A loop proline, set beside a sheet of tyrosines and aliphatic side chains, marks the binding site on the target, a YwqK family antitoxin from Pseudomonas. The binder is a 123-residue nanobody. All structures and outcomes described here are computed predictions rather than laboratory measurements.

Target sequence: MKRLIGITLVALAITGCKSEIDNAETVIRNGLIYKYGETDPFTGLVLNTPAAIPGISALCNSQVEKGRYSGKSECFYNSQKVYEVEYLEGVKDGTEKVFDAKTGDKISVKNWKRGHQDGIAEEYQNGVLTHLQEFKNGKPDGTETGWTGDGKKVITELTWSAGRKLSGYETNSNEKLNYLRKV

Starting nanobody: QVQLVESGGGLVQAGGSLRLSCAASGSIFGIFAMGWYRQAPGKERELVAAIYGGSFKIYADSVKGRFTISRDNAKNTVYLQMNSLKPEDTAVYYCNFPDDPFRRSSDGRNNYWGKGTPVTVSS

The two are predicted to dock like this:
């Protein structure tokens, strides 16, 4: 059945067509993804991989090259995107995003280079940016900014270098205790 | 290196309440998901409650209506409020979250687990 569909459609989509398999058709050998019964590592799209997310039965579709995640992976819970990430040769490289399972609102964004955080990391609460941290080579480096849950008051402003706090201020925001604390 | 510390367990009579805390020592807290698990003597570890993205909550059927999971971002802490406790809730309670949803827990290095906090509910 799938073979008949594939034969008919392959001639029309040669430049954009990639192999697709269900996760149930895969096997892991020496850390590489293979289609069951094949000796070469798989290249193409792997569908319906269960996500290791506590309490959420999410399924992921992942681009794979030579047996390793490479390209985009997207995860869905009840048709709602909850997670996406970019890989290169088995490690995170590019953007990683988490989305609220009910509303689809962005919850967090991280950026990666060669498996290490690099660039801006953002956290959101109810659609409002509440935390921003710059990273380089897997470590805080640059600015860290935090806000109250409504986004209206800055409660953290820190400067980092290579994972060490250099200077700045932290506050606890409540109606009677907004102050900056030297670090 | 991230460490998780569970606290708040203890001995309580049936019908009583406890509040468990899971405090994270690193910056990875609250990015993704956090689960509370329990393991009773002679049983497999089971999911009790999970909080995803700060507000989406999942409960095991055995604890729905009695347990509430919550999160305090300012303290990097996840809580489990356990009300109307029963003897069958007796277990060691653990908090956990994965650092990557595509890594298998059998690898052991892809997940952060706390040491657990024992809860005993007497009849």
């Amino acid at each position: 059945m799938k073979r008949l569909i594939g034969i008919t459609l392959v001639a029309l989509a040669i430049t954009g067509c990639k192999s697709e398999i269900d996760n149930a058709e895969t096997v892991i050998r020496n850390g590489l993804i293979y289609k069951y019964g094949e000796t070469d590592p798989f290249t193409g799209l792997v569908l319906n991989t269960p996500a290791a997310i506590p309490g959420i039965s999410a399924l992921c579709n992942s681009q794979v090259e030579k047996g390793r995640y490479s390209g985009k992976s997207e995860c869905f819970y009840n048709s709602q995107k909850v997670y996406e990430v970019e890989y290169l040769e088995g490690v995170k490289d590019g953007t990683e995003k988490v989305f609220d399972a009910k509303t689809g609102d962005k919850i967090s964004v991280k950026n990666w280079k060669r498996g290490h955080q690099d660039g801006i990391a953002e956290e959101y609460q109810n659609g409002v940016l509440t935390h921003l941290q710059e990273f380089k080579n897997g470590k805080p480096d640059g600015t860290e900014t935090g806000w109250t849950g409504d986004g209206k008051k800055v409660i953290t402003e820190l400067t980092w270098s290579a994972g060490r706090k250099l200077s700045g201020y932290e506050t606890n925001s409540n109606e009677k205790l907004n102050y900056l604390r030297k670090v | 290196q991230v460490q998780l510390v569970e606290s708040g367990g203890g001995l309580v009579q049936a019908g009583g309440s406890l509040r468990l805390s899971c405090a994270a020592s690193g910056s990875i807290f609250g990015i993704f998901a956090m689960g509370w698990y329990r393991q009773a003597p002679g049983k497999e570890r089971e999911l009790v409650a999970a909080i995803y993205g700060g507000s989406f909550k999942i409960y095991a059927d055995s604890v729905k209506g009695r347990f509430t999971i919550s999160r305090d971002n300012a303290k990097n802490t996840v809580y489990l409020q356990m009300n109307s406790l029963k003897p069958e809730d007796t277990a060691v309670y653990y908090c956990n979250f994965p650092d990557d949803p595509f890594r298998r827990s059998s690898d052991g290095r892809n997940n952060y687990w706390g040491k657990g906090t024992p809860v005993t509910v007497s009849s």

Residues are numbered sequentially along each chain, not by an antibody scheme. Substitutions are always in the binder, and each candidate is built on and compared with the working design, the best one so far.

The first candidate carries Asp100→Leu in CDR3, where the aspartate hydrogen-bonds to target Tyr87. When it comes to this substitution, predicted binding gets much worse. No reliable pose emerges, plausibly because leucine cannot accept the tyrosine's hydrogen bond.

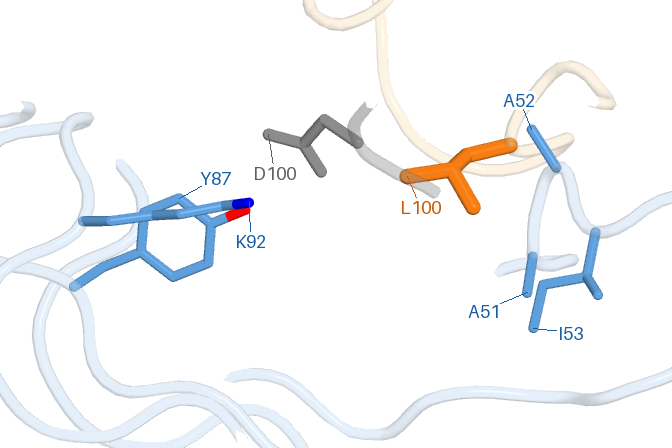
Asp100→Leu is overlaid on the earlier pose, with the old side chain gray, the new one orange and target residues, including Tyr87 and Lys92, blue. Dashes in these pictures mark polar contacts in a single prediction; the discussion ignores those that don't recur across predictions.

Phe56→Met replaces a CDR2 ring that rests against target Ile56, Ala101 and Lys102. Put simply, the binder is predicted to stick about as before, and the working design stands. Methionine touches target Ile56 and Tyr77, while binder Tyr52 loses target Val98, suggesting a roughly even exchange of hydrophobic contacts.

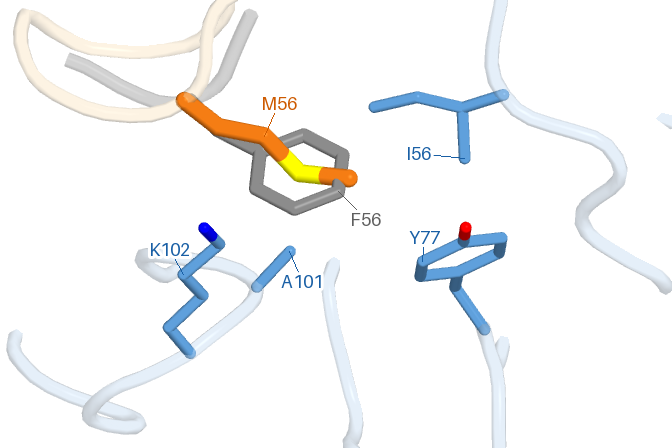
Phe56→Met is shown with target Ile56, Tyr77, Ala101 and Lys102.

Asp100→Ser puts a small polar residue in place of the partner of target Tyr87. All told, this variant is expected to bind far more weakly. Its placement is uncertain, but serine may lack the reach or charge of the carboxylate.

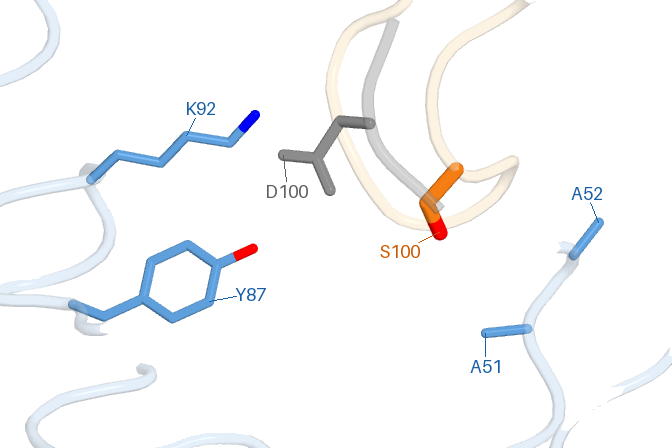
Asp100→Ser is shown with target Tyr87 and Lys92.

Pro101→Tyr and Phe102→Tyr come together in CDR3. The proline makes a backbone hydrogen bond with target Ala52 and touches Ile53 and Tyr83; the phenylalanine sits among target Cys60, Tyr69, Ser73, Cys75, Tyr83 and Tyr87. After both substitutions, the modelled binder holds on about as tightly as the working design, and neither is kept. Their contacts persist, and Tyr102 adds target Val85 and a hydrogen bond to Ser73. These gains may be offset as binder Phe32 loses target Ile53 and binder Phe56 loses target Lys102.

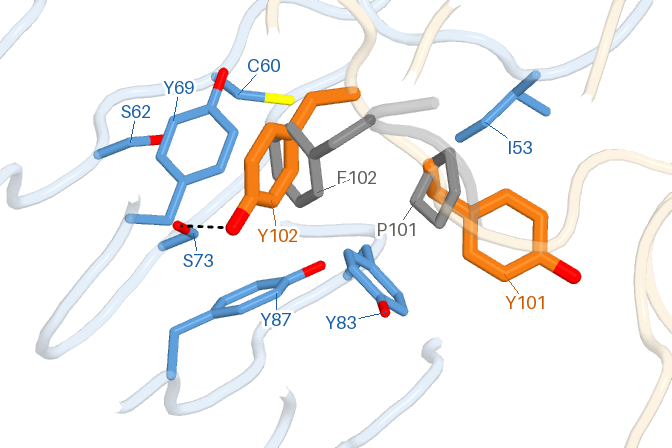
Pro101→Tyr and Phe102→Tyr are shown with target Ile53, Ser73, Tyr83 and Tyr87.

Gly53→Val adds a branched side chain where CDR2 only grazes target Ile107. Here, predicted binding gets much worse. The complex cannot be modelled with confidence; the loop may need glycine's small size or backbone freedom.

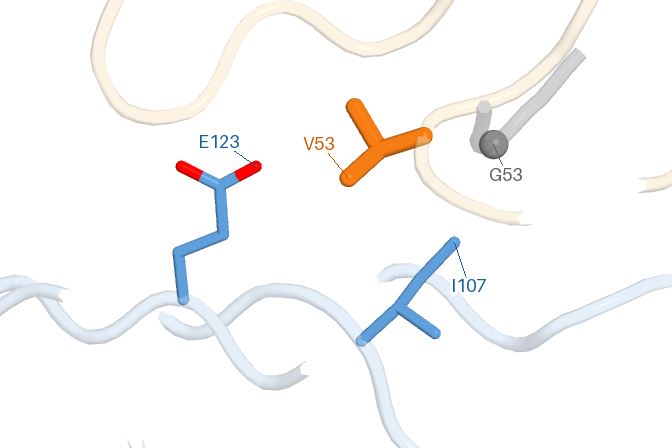
Gly53→Val is shown with target Ile107 and Glu123.

Pro101→Ser removes the ring lying against target Ile53 and Tyr83. In short, the binder is predicted to stick less tightly. No dependable pose results. Serine could still bond to target Ala52 through its backbone, so lost nonpolar surface or rigidity is the likelier cause.

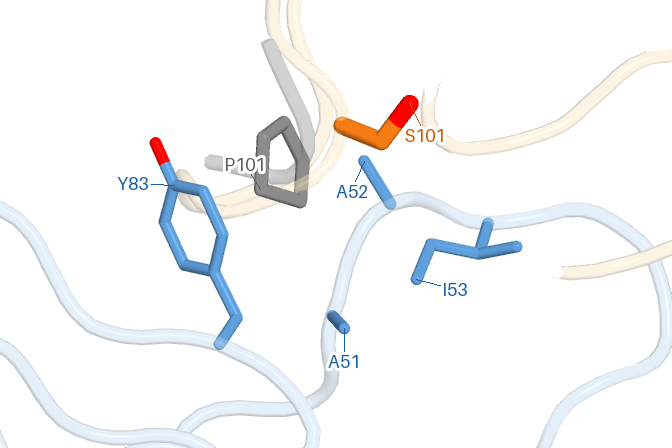
Pro101→Ser is shown with target Ala52, Ile53 and Tyr83.

The next candidate combines Ile31→Pro in CDR1 with Tyr52→Phe in CDR2. The isoleucine brushes target Lys110, while the tyrosine contacts target Ile53, Ile56, Val82, Val98 and Ala101 and hydrogen-bonds to the Val82 backbone. Overall, the variant is computed to bind more weakly. Its pose is unresolved, and either the missing hydroxyl or a constrained CDR1 could be responsible.

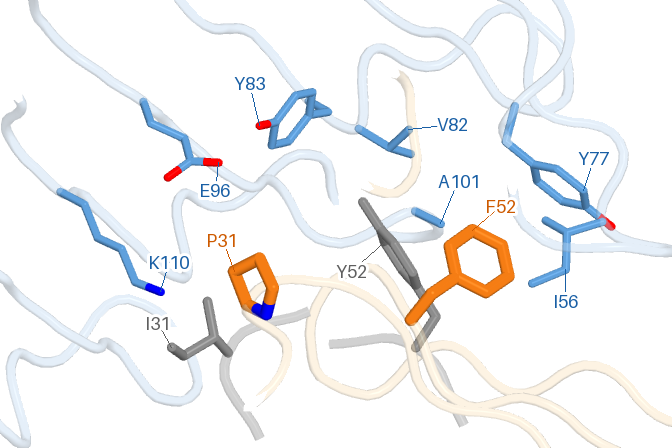
Ile31→Pro and Tyr52→Phe are shown with target Ile56, Val82, Ala101 and Lys110.

Gly53→Leu places a longer side chain at the glycine near target Ile107. After this substitution, the predicted hold is looser than the working design's. Again no clear pose forms. Leucine costs less than the smaller valine, so branching next to the backbone may matter as well as bulk.

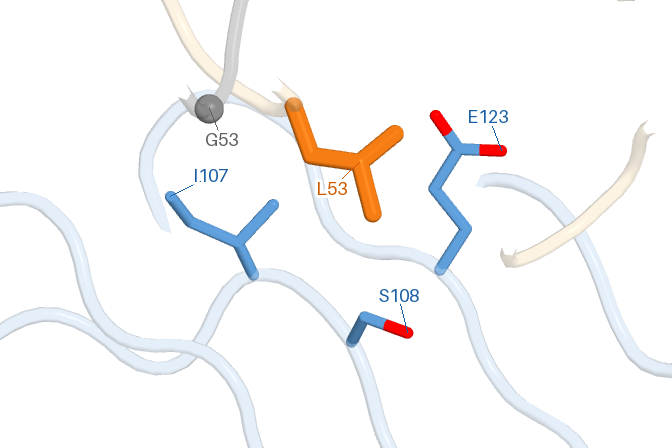
Gly53→Leu is shown with target Ile107, Ser108 and Glu123.

Ala50→Tyr enlarges a framework residue that meets the loop proline, target Pro54. With this substitution, modelled binding gets worse. There is no trustworthy pose to inspect, but the ring probably crowds the space the proline occupies.

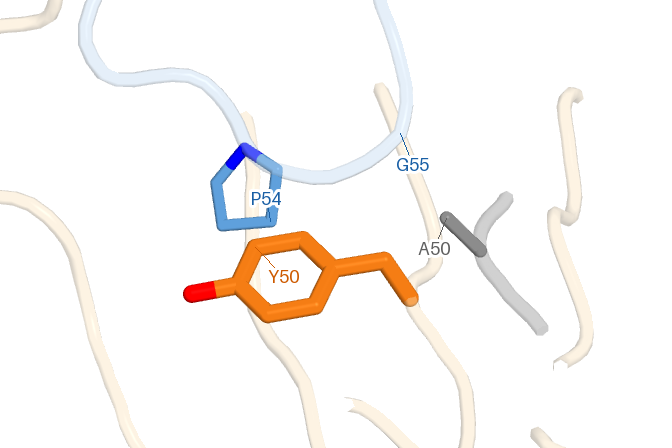
Ala50→Tyr is shown with target Pro54 and Gly55.

Phe102→Leu puts an aliphatic side chain in the target hollow lined by Cys60, Tyr69, Ser73, Cys75, Tyr83 and Tyr87. Put simply, the binder is predicted to stick more tightly, and this becomes the working design. Leucine still meets both cysteines, Tyr83 and Tyr87, and its backbone gains a hydrogen bond to target Tyr69. The smaller residue may let the loop settle while still covering the nonpolar surface.

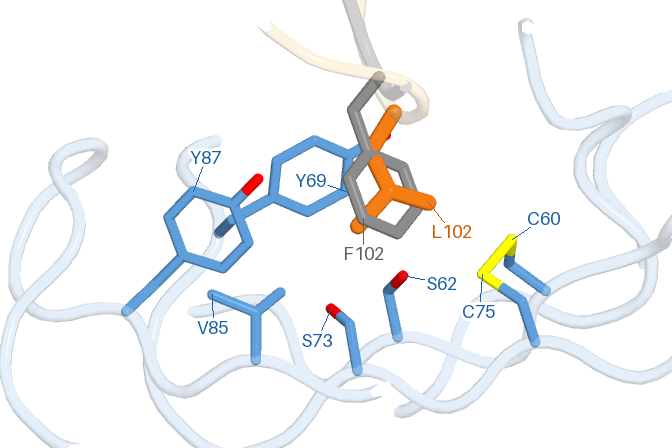
Phe102→Leu is shown with target Cys60, Tyr69, Cys75 and Tyr87.

Asp100→Trp exchanges the carboxylate facing target Tyr87 for a large aromatic ring. All told, the variant is expected to bind far more weakly. It finds no convincing pose, as with leucine and serine, which points to the missing carboxylate rather than to size alone.

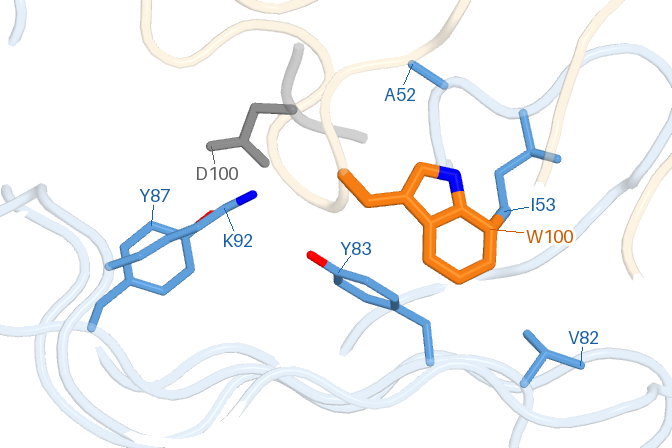
Asp100→Trp is shown with target Tyr83, Tyr87 and Lys92.

Phe29→Asp in CDR1 is paired with Phe56→Tyr in CDR2. In the working design, the first ring lies on target Phe135, and the second now lies on target Asp100 and Ile107. For this pair, predicted binding gets much better, and both are carried forward. Tyr56 keeps its packing and hydrogen-bonds to target Asp100, whereas Asp29 only skims target Lys110, Gln117, Phe135 and Pro140. Binder Asp99 and Asp100 gain contact with target Lys92, binder Ile58 gains target Pro54, and binder Tyr52 and Ile58 leave target Ile56. The hydroxyl–carboxylate bond is an attractive explanation, but neither substitution is tested alone.

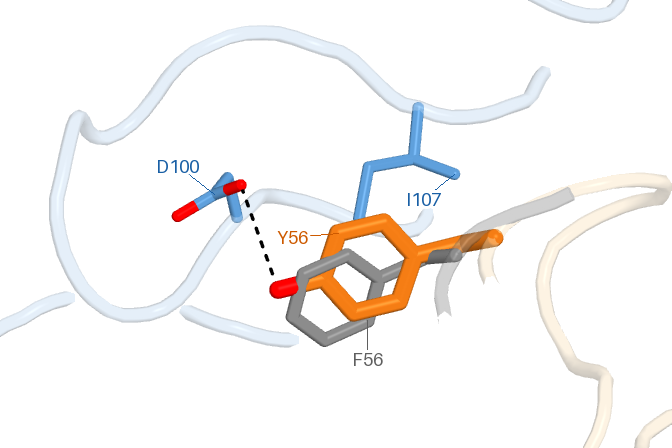
Phe56→Tyr is shown with target Asp100 and Ile107.

Tyr52→Ser removes a ring that now spans target Ile53, Pro54 and Val98. After this substitution, the modelled binder holds on far more loosely than the working design. Serine makes no lasting contact and the pose shifts, parting binder Ala33 from target Pro54 and binder Arg104 from target Tyr69. The ring appears to anchor the binder on this nonpolar patch.

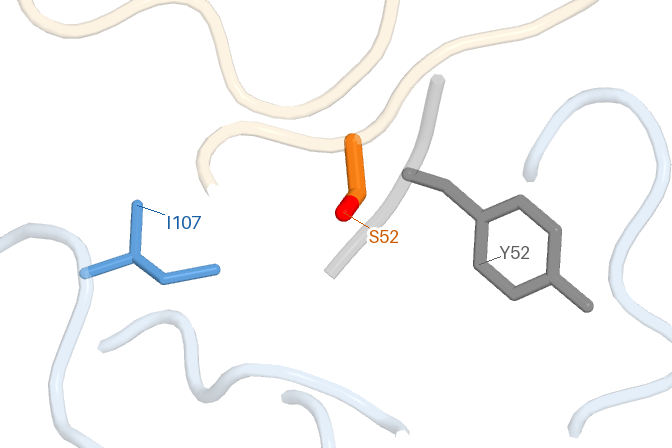
Tyr52→Ser is shown near target Ile107, with the earlier binder overlaid on the new pose.

Ile31→Ala accompanies Pro101→Tyr. The isoleucine's backbone now hydrogen-bonds to target Lys110, and the proline contacts target Ala52 and Tyr83. Taken together, the two are predicted to weaken binding. Tyr101 retains the proline's contacts and adds target Ile53, but Ala31 scarcely reaches target Lys110. Binder Tyr56 loses its bond to target Asp100, and nearby packing moves from target Pro54 toward Ile56 and Lys102. The lost hydrogen bonds may explain the decline, though neither substitution can be singled out.

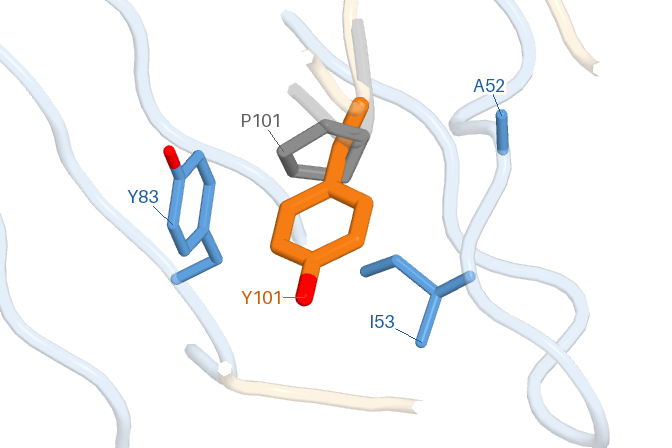
Pro101→Tyr is shown with target Ala52, Ile53 and Tyr83.

Asp100→Phe and Pro101→Leu replace, respectively, the partner of target Tyr87 and Lys92 and the partner of target Ala52 and Tyr83. In short, the binder is predicted to stick much less tightly. In a shifted pose, Phe100 meets target Ala51, Cys75 and Tyr83, and Leu101 meets target Tyr69 and Tyr87. The hydrogen bonds to target Tyr87 and Ala52 disappear, as does CDR2 packing by Tyr52 and Ile58 against target Pro54. New CDR2 bonds to target Pro54 and Glu123 apparently do not compensate.

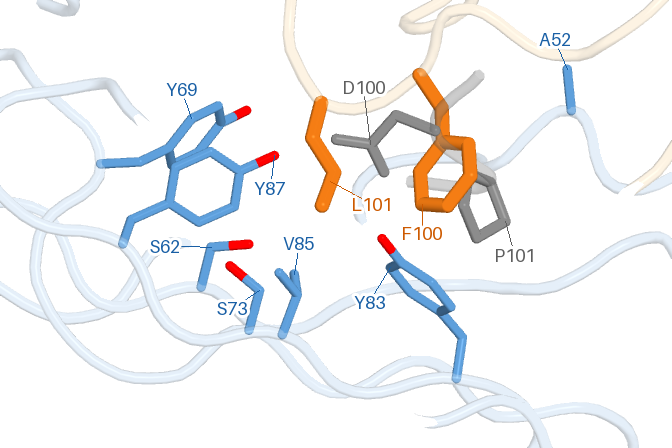
Asp100→Phe and Pro101→Leu are shown with target Ala52, Tyr69, Tyr83 and Tyr87, with the earlier binder overlaid on the new pose.

Pro98→Val alters a CDR3 residue with no persistent target contact in the working design. All told, the variant is computed to bind more strongly, and it is kept. Valine rests against target Ala52, although binder Leu47, Asp99 and Arg104 lose contacts with target Pro54, Lys92 and Tyr69, respectively. New nonpolar packing or a freer backbone may help, but the contacts alone do not explain the gain.

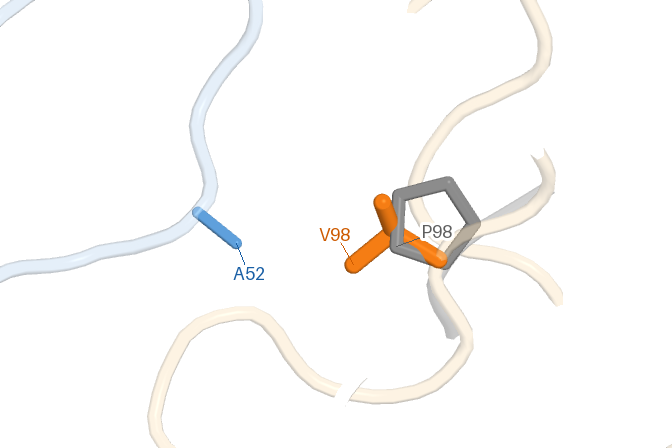
Pro98→Val is shown with target Ala52.

This candidate is the best overall. It carries Phe29→Asp, Phe56→Tyr, Pro98→Val and Phe102→Leu, has a confidently modelled interface, and is predicted to bind far better than the starting nanobody.

Final sequence: QVQLVESGGGLVQAGGSLRLSCAASGSIDGIFAMGWYRQAPGKERELVAAIYGGSYKIYADSVKGRFTISRDNAKNTVYLQMNSLKPEDTAVYYCNFVDDPLRRSSDGRNNYWGKGTPVTVSS

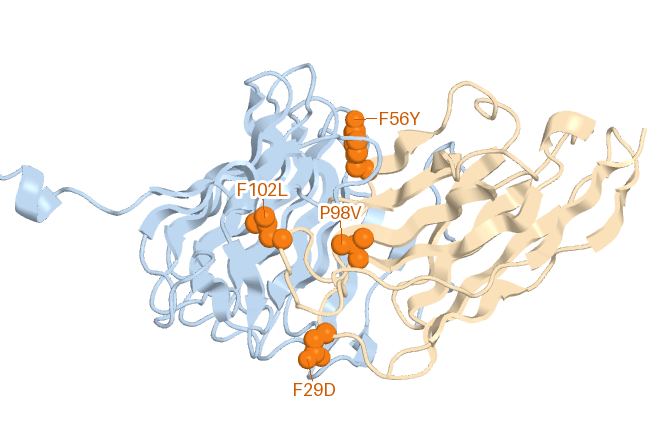
The final complex is shown with the target pale blue, the binder pale orange and the substituted side chains as orange spheres.

The predictions favor a binder that wraps the target's Ala52–Pro54 loop in nonpolar surface, using Phe32, Ala33, Ile58, a small Ala50, an aromatic Tyr52 and a compact Val98. In CDR3 they favor Asp100 bonded to target Tyr87, Pro101 pairing its backbone with target Ala52, and leucine over an aromatic ring at 102, against target Cys60, Cys75 and Tyr83. Around this core, binder Tyr56 (introduced together with Asp29) hydrogen-bonds to target Asp100, while the unvaried Ser55 bonds to target Glu123 and the unvaried Arg104 to target Asn23 and Thr26. The predictions disfavor replacing the binder's Asp100, adding bulk at its Ala50 or Gly53, and reducing its Tyr52 or Pro101 to serine.